# Fitting a nanobody to the strands and loops of a DUF4097 protein

A surface that mixes exposed hydrophobic side chains with acids, lysines and open backbone poses an awkward chemical problem. A binder has to cover the greasy parts while finding a partner for each polar group it takes away from water. Here that surface belonged to a DUF4097 family beta strand repeat-containing protein from Bacillus, possibly a single domain of it, and the binder was a 116-residue nanobody. All the structures and changes in binding described here were computed, and none was measured.

Target sequence: MNYKTTSGDIDLLQDNQNEEIDIVTTSGSVSVEYQKEPASLAVDFQADSGDASVNLDQILYKEKSEHRIVGYVGDSGISNHLKVRTTSGDIELN

Starting nanobody: QVQLQESGGGLVQAGGSLRLSCAASGNISSVKQFGWYRQAPGKEREFVAGINRGGTLYADSVKGRFTISRDNAKNTVYLQMNSLKPEDTAVYYCAALTRSPRGDYWGQGTQVTVSS

Predicted complex (target, then binder):
């Protein structure tokens, strides 16, 4: 699944299984919420001028800074991928 | 606030072992992950290992040689480093990562030097 917008916020409710999600926006915030916390997920966020955050209890971070998150839920056999990039907005995963 | 104090660094020959310790105190309930990072002279700080309630994560360069663990009774995080190589030479930092984008805590660092 690929989502692209130039302006406007993206709010995604996801019931994930074996999904690759790629979201790119220029001037909007992105909020992703899983109806059920995924057993296996790779997260890759880049918020050029905003904040990136993940509110999943099980996440393990490799990279965690104001603008950049690389992290994982579950084991090395990752079946779900969430990649989000925005130029001028926040990224939040709940 | 969270306070972190590393210990256990030193000089060791290649192939040797060291165990680093990181004693944590303060408002530890705010911490989502403890980890170890390292920085060699002239390089950016890099991830080594992380631990939370659900598991552990390792950098590829240390998998199978390093083990992170936690003693909740002592609020102490350990890094067991085996089969050390000269490229493991760095200052090792303990980190306590929170939910906040800017709310992470770092120790002072401990020097590990691996001679060939």
């Amino acid at each position: 699944m690929n989502y692209k917008t130039t302006s406007g916020d993206i709010d995604l409710l996801q019931d994930n299984q074996n999904e690759e999600i790629d979201i790119v926006t220029t001037s909007g915030s992105v909020s992703v919420e899983y109806q059920k916390e995924p057993a296996s997920l790779a997260v890759d966020f880049q918020a050029d001028s905003g904040d990136a955050s993940v509110n999943l209890d099980q996440i393990l971070y490799k990279e965690k800074s104001e603008h950049r998150i690389v992290g994982y839920v579950g084991d090395s056999g990752i079946s779900n991928h969430l990649k989000v990039r925005t130029t001028s907005g926040d990224i939040e995963l709940n | 606030q969270v306070q972190l104090q590393e210990s256990g660094g030193g000089l060791v020959q290649a192939g040797g072992s060291l165990r680093l310790s990181c004693a944590a105190s303060g408002n530890i309930s705010s911490v989502k992950q403890f980890g170890w990072y390292r920085q060699a002279p002239g390089k950016e700080r890099e991830f080594v290992a992380g631990i939370n309630r659900g598991g552990t994560l390792y950098a590829d360069s240390v998998k199978g040689r390093f083990t992170i663990s936690r003693d909740n009774a002592k609020n102490t995080v350990y890094l067991q480093m085996n089969s050390l190589k000269p490229e493991d030479t760095a200052v090792y930092y303990c980190a306590a990562l929170t939910r906040s984008p800017r709310g992470d805590y770092w120790g002072q660092g401990t020097q590990v030097t691996v001679s060939s």

Residues are numbered sequentially along each chain, not by an antibody scheme. In the starting model, the nanobody's CDR1 and CDR2 lay against the target stretch from Q58 to K62, with framework residue F47 also on K62. CDR3 hydrogen-bonded through its backbone to target K64 and formed salt bridges with target D51, D57, K64 and E66. Each variant was made from the working design, the best one so far, and compared with it.

## G50R and G54I

Both substitutions replaced CDR2 glycines, of which G50 grazed target L60 and G54 grazed target Q58. The variant scored far below the starting design and was dropped. It had no reliable pose from which to read contacts. A long, charged arginine may have found no room beside the target's leucine, but the isoleucine could also have been responsible.

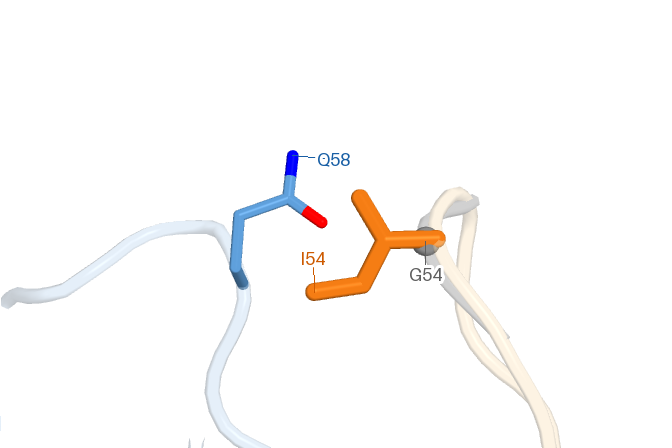
G54I near target Q58, overlaid on the earlier pose, with the old side chain in gray, the new one in orange and the target in blue. These views use one predicted model apiece and draw its polar contacts as dashes; the text goes by what most predictions agree on, which may be fewer bonds.

## T98S

T98, in CDR3, hydrogen-bonded through its backbone to target K64. Shortening it to serine left predicted binding essentially unchanged, and the substitution was not kept. S98 made the same bond, as one would expect of a contact that does not use the side chain.

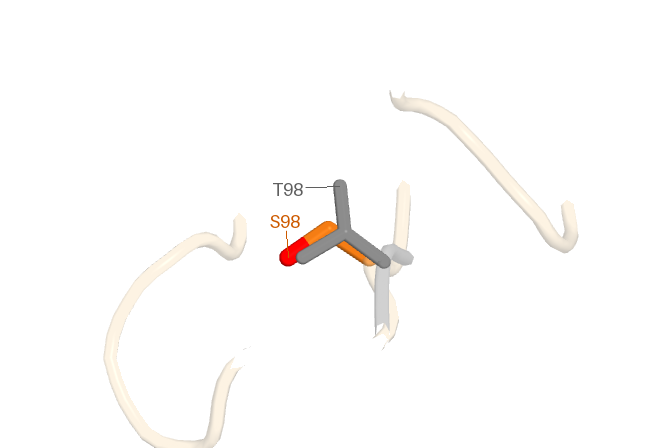
T98S, with no target residue close enough to be drawn.

## G50F, G54S and L57F

The two CDR2 glycines, lightly touching target L60 and Q58, were replaced together with nanobody L57, which rested on target L60, K62 and Y72. This combination was predicted to impair binding severely, so the starting design stayed. No dependable pose emerged. Two new phenyl rings around target L60 may have crowded it, and both poor variants so far had put a large residue at position 50, though neither isolated it.

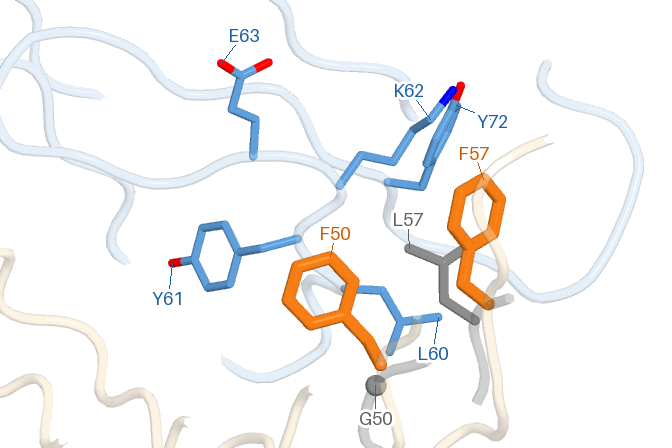
L57F and G50F with target L60, Y61, K62, E63 and Y72.

## Y58L

Nanobody Y58, in CDR2, only brushed target K62. With leucine there, the variant scored level with the working design and was set aside. The leucine had no persistent contact with the target, which suggested that the ring had contributed little.

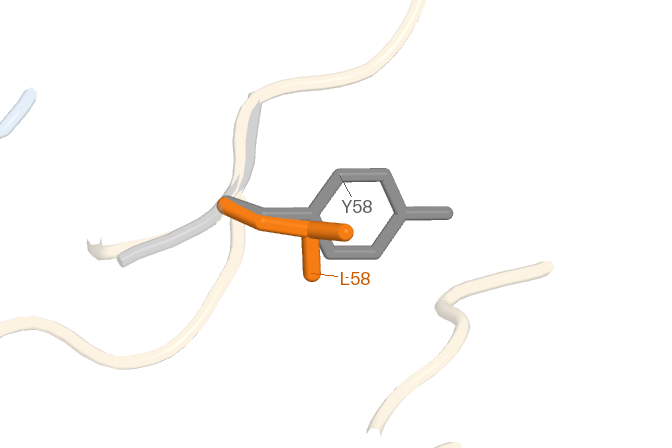
Y58L, with no target residue near enough to appear.

## N52D and S100I

In CDR2, N52 hydrogen-bonded to the backbone of target Q58 and I59 and lay against L60. In CDR3, the backbone of S100 bonded to target K64. The double substitution fell far below the working design and was discarded, with no trustworthy placement on the target. Aspartate lacks the amide hydrogens that asparagine donates, and a beta-branched isoleucine can restrict a loop's shape. From this variant alone, either was a plausible cause.

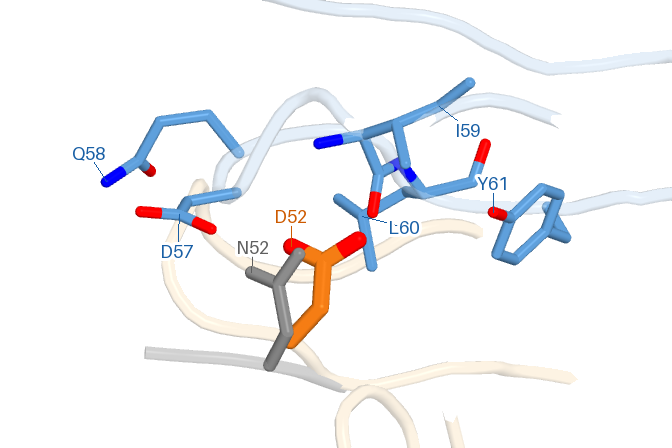
N52D overlaid on the earlier pose, with target residues D57 to Y61.

## N52D and G54Y

N52D again removed the amide that bonded to the target backbone at Q58 and I59, this time alongside a tyrosine in place of G54, which just reached target Q58. The pair was predicted to improve binding and became the working design.

D52 still lay on target L60 but lost the hydrogen bonds, while Y54 settled against target D57 and Q58. Nanobody K32, in CDR1, now bonded to the backbone of target D57 and I59 and packed against I59, whereas nanobody R102 lost its salt bridge to target D51. The ring probably helped by covering loop surface that glycine had left open, although the two substitutions were not separated here. Since aspartate could be accommodated, S100I became the likelier culprit in the preceding variant.

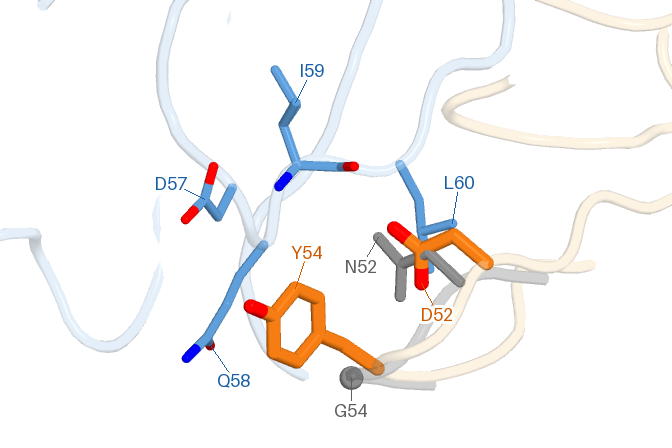
N52D and G54Y beside target D57, Q58, I59 and L60.

## L57V, P101H and D104Y

Nanobody L57 now sat on target L60 and Y72. In CDR3, P101 lay against target D51 and E66 and shared a backbone-to-backbone hydrogen bond with E66, while D104 made only glancing contact with target K64. Changing all three brought a large predicted loss of binding, and the variant was rejected. Its pose was too uncertain to interpret. Valine's shorter reach, the loss of proline's rigidity and the removal of an acid near a lysine could each have contributed.

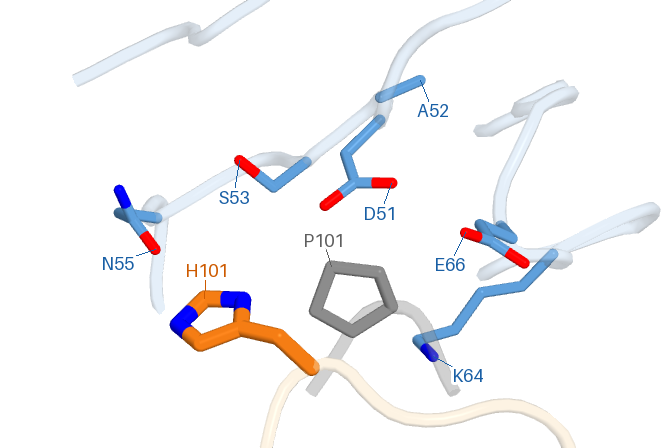
P101H overlaid on the earlier pose, with target D51, A52, S53, N55, K64 and E66.

## L57R and S100E

These substitutions put charges at nanobody L57, the partner of target L60 and Y72, and at S100, whose backbone bonded to target K64. The variant scored far below the working design and went no further. No convincing complex was modelled. Arginine may have suited the hydrophobic patch poorly, particularly with target K62 nearby, and glutamate may have been repelled by the target acids around CDR3.

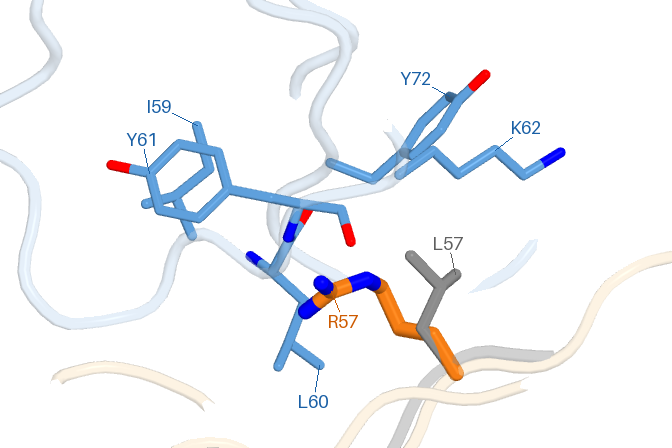
L57R overlaid on the earlier pose, with target I59, L60, Y61, K62 and Y72.

## R99N

R99, in CDR3, formed a salt bridge with target D57. Asparagine made no appreciable difference to predicted binding, and the working design kept its arginine. N99 held no lasting target contact, but nanobody R102 recovered its bridge to target D51. One ion pair may have offset the other, or the R99 bridge may have been worth little, as is common for pairs exposed to water.

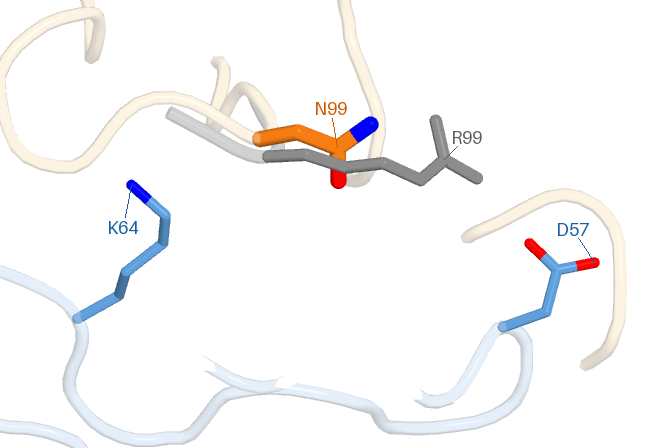
R99N with target D57 and K64.

## Q33I, I51W and L97M

Q33, in CDR1, packed against target L60 and Y61 and hydrogen-bonded to the Y61 backbone. I51, in CDR2, scarcely met target L60, and L97, in CDR3, lay on target Y61 and K64. Together the substitutions were predicted to impair binding greatly, and none was retained. Without a credible pose the cause remained open. Isoleucine cannot replace a glutamine's side-chain hydrogen bond, and tryptophan may have been too large for position 51.

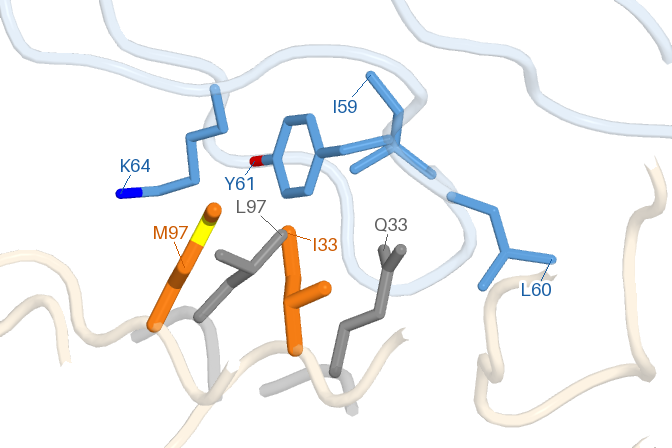
Q33I and L97M overlaid on the earlier pose, with target I59, L60, Y61 and K64.

## Y54W and R102V

Nanobody Y54 covered target D57 and Q58, while R102, in CDR3, lay along target E66 and formed a salt bridge with it. This variant ended up far below the working design and was abandoned. It could not be placed with confidence. Valine would have left E66 without its counter-charge, though the larger ring at position 54 might also have fitted badly.

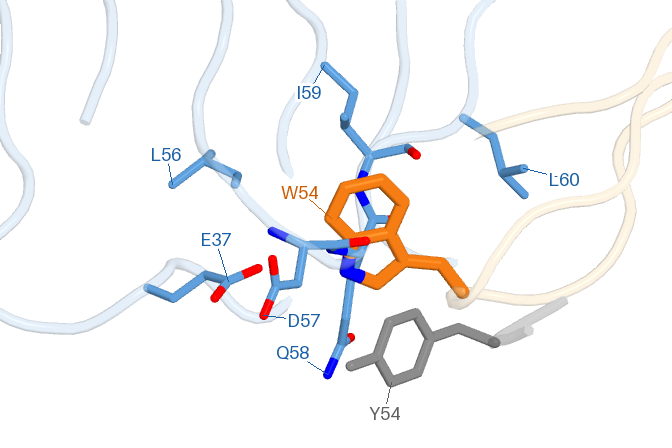
Y54W overlaid on the earlier pose, with target E37 and L56 to L60.

## D52W and R102A

Here tryptophan replaced nanobody D52, which rested on target L60, and alanine replaced R102, the partner of target E66. Predicted binding was much poorer, so the working design stood. Again there was no reliable pose. Both variants lacking R102 had now fared badly, consistent with a need for that positive charge, but each had also introduced a tryptophan into CDR2.

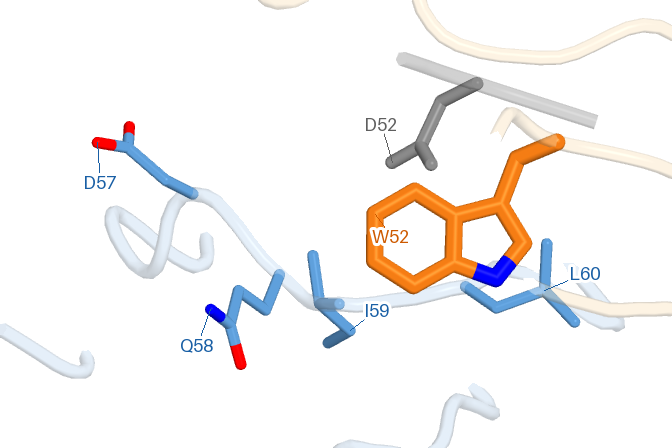
D52W beside target D57, Q58, I59 and L60.

## S100G

Glycine removed the side chain of nanobody S100, whose backbone bonded to target K64. The variant scored about the same as the working design and was not adopted. The bond survived, so the serine hydroxyl appeared dispensable.

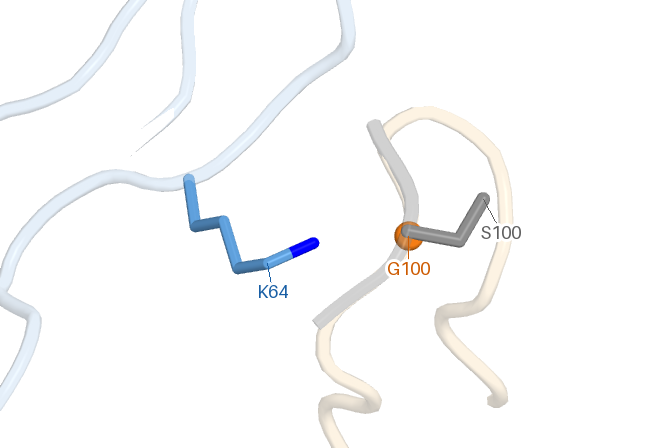
S100G with target K64.

## T98S with D52 and Y54 present

Nanobody T98, still bonded through its backbone to target K64, was again changed to serine, now with the altered CDR2. This time the variant scored above the working design and replaced it.

S98 kept the same bond, and the differences lay elsewhere. Nanobody R102 regained its bridge to target D51 and D104 packed against target K64, while K32 lost its packing on target I59. Removing a methyl group may have let CDR3 settle slightly differently. The contacts did not explain why that helped only in this background.

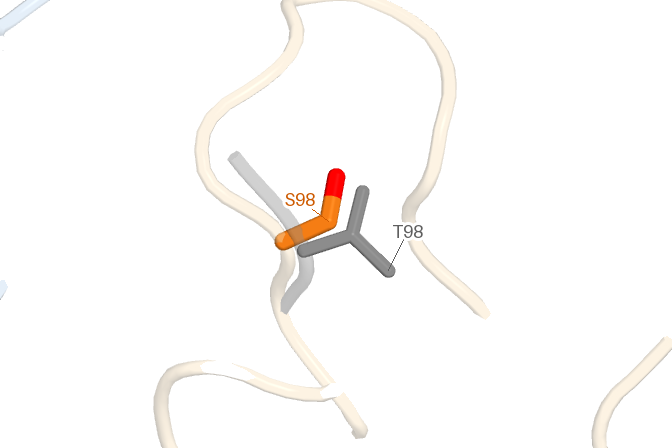
T98S, with no target residue within drawing range.

## D52N

This substitution returned nanobody D52, which lay on target L60, to the original asparagine. Predicted binding hardly moved, and aspartate stayed. N52 restored the hydrogen bonds to the backbone of target Q58 and I59, while nanobody K32 lost its bond to I59, perhaps an even trade. With the two residues apparently interchangeable here, G54Y was the more probable source of the earlier CDR2 gain.

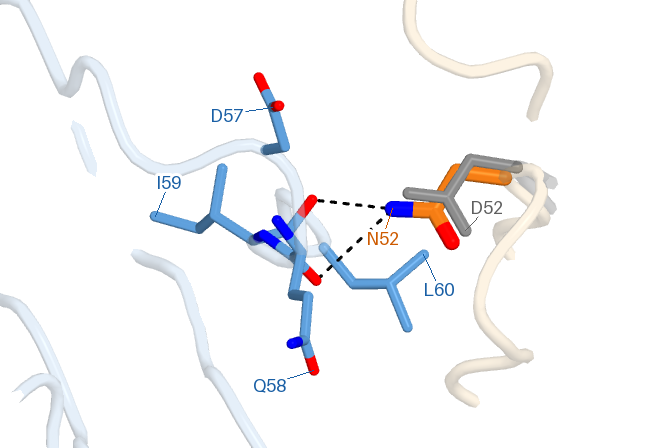
D52N beside target D57, Q58, I59 and L60.

## K32H, R99N and S100R

Nanobody K32 hydrogen-bonded to the backbone of target D57 and I59. R99 bonded to the backbone of target L56 and formed a salt bridge with D57, and the S100 backbone bonded to target K64. The three substitutions were predicted to improve binding and were carried forward.

H32 kept the bond to target I59 and packed against I59 and Y61. N99 hydrogen-bonded to target Y61, and R100 preserved the backbone bond to K64. Target D57 gained a salt bridge from nanobody R53 and a hydrogen bond from Y54, while nanobody P101 came to rest on target S53. Plausibly the histidine ring improved packing while CDR2 took over D57. No single substitution could be credited, and R99N alone had been neutral in an earlier background.

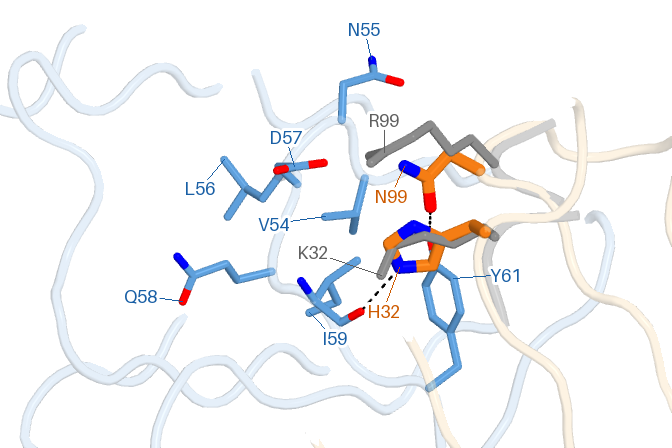
R99N and K32H with target V54 to I59 and Y61.

## The final design

That variant was the best overall. It carried K32H, N52D, G54Y, T98S, R99N and S100R, scored far above the starting nanobody, and had a confidently modelled interface.

Final nanobody: QVQLQESGGGLVQAGGSLRLSCAASGNISSVHQFGWYRQAPGKEREFVAGIDRYGTLYADSVKGRFTISRDNAKNTVYLQMNSLKPEDTAVYYCAALSNRPRGDYWGQGTQVTVSS

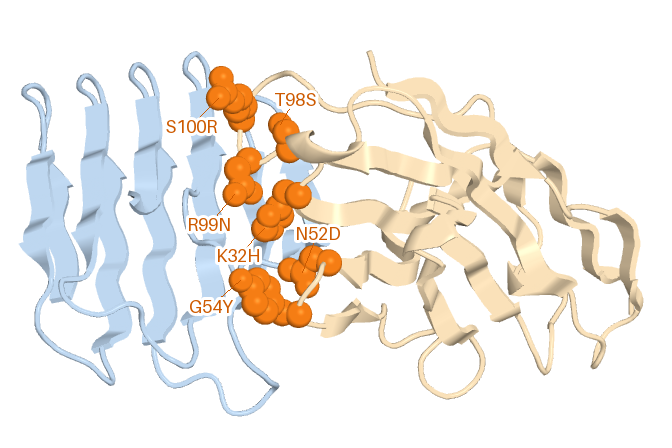
The whole final complex, with the target in pale blue, the nanobody in pale orange and the side chains that differ from the start as orange spheres.

## What this target wants from a binder

The predictions favored close, moderately sized side chains over target I59, L60, Y61 and Y72. Nanobody H32, Q33, L57 and L97 provided that cover, with H32 and Q33 also bonding to the target backbone. Framework residues F47 and Y37 met target K62. At the target's D57–Q58 loop, the preference was for tyrosine at nanobody position 54, supported by R53, with either aspartate or asparagine at 52.

In CDR3, the favored arrangement had backbone bonds from positions 98 and 100 to target K64, and complementary charges from R102 to target D51 and E66 and from D104 to K64. Serine at 98 helped once CDR2 had changed, and proline stayed at 101. Position 100 accepted serine, glycine or arginine, and position 99 did not need its charge.

The predictions argued against large residues at nanobody position 50, tryptophan in CDR2, isoleucine or glutamate at 100, and replacing Q33, L57, P101 or R102. Each of these came only in combination with other substitutions, so they are cautions whose individual costs remain unknown.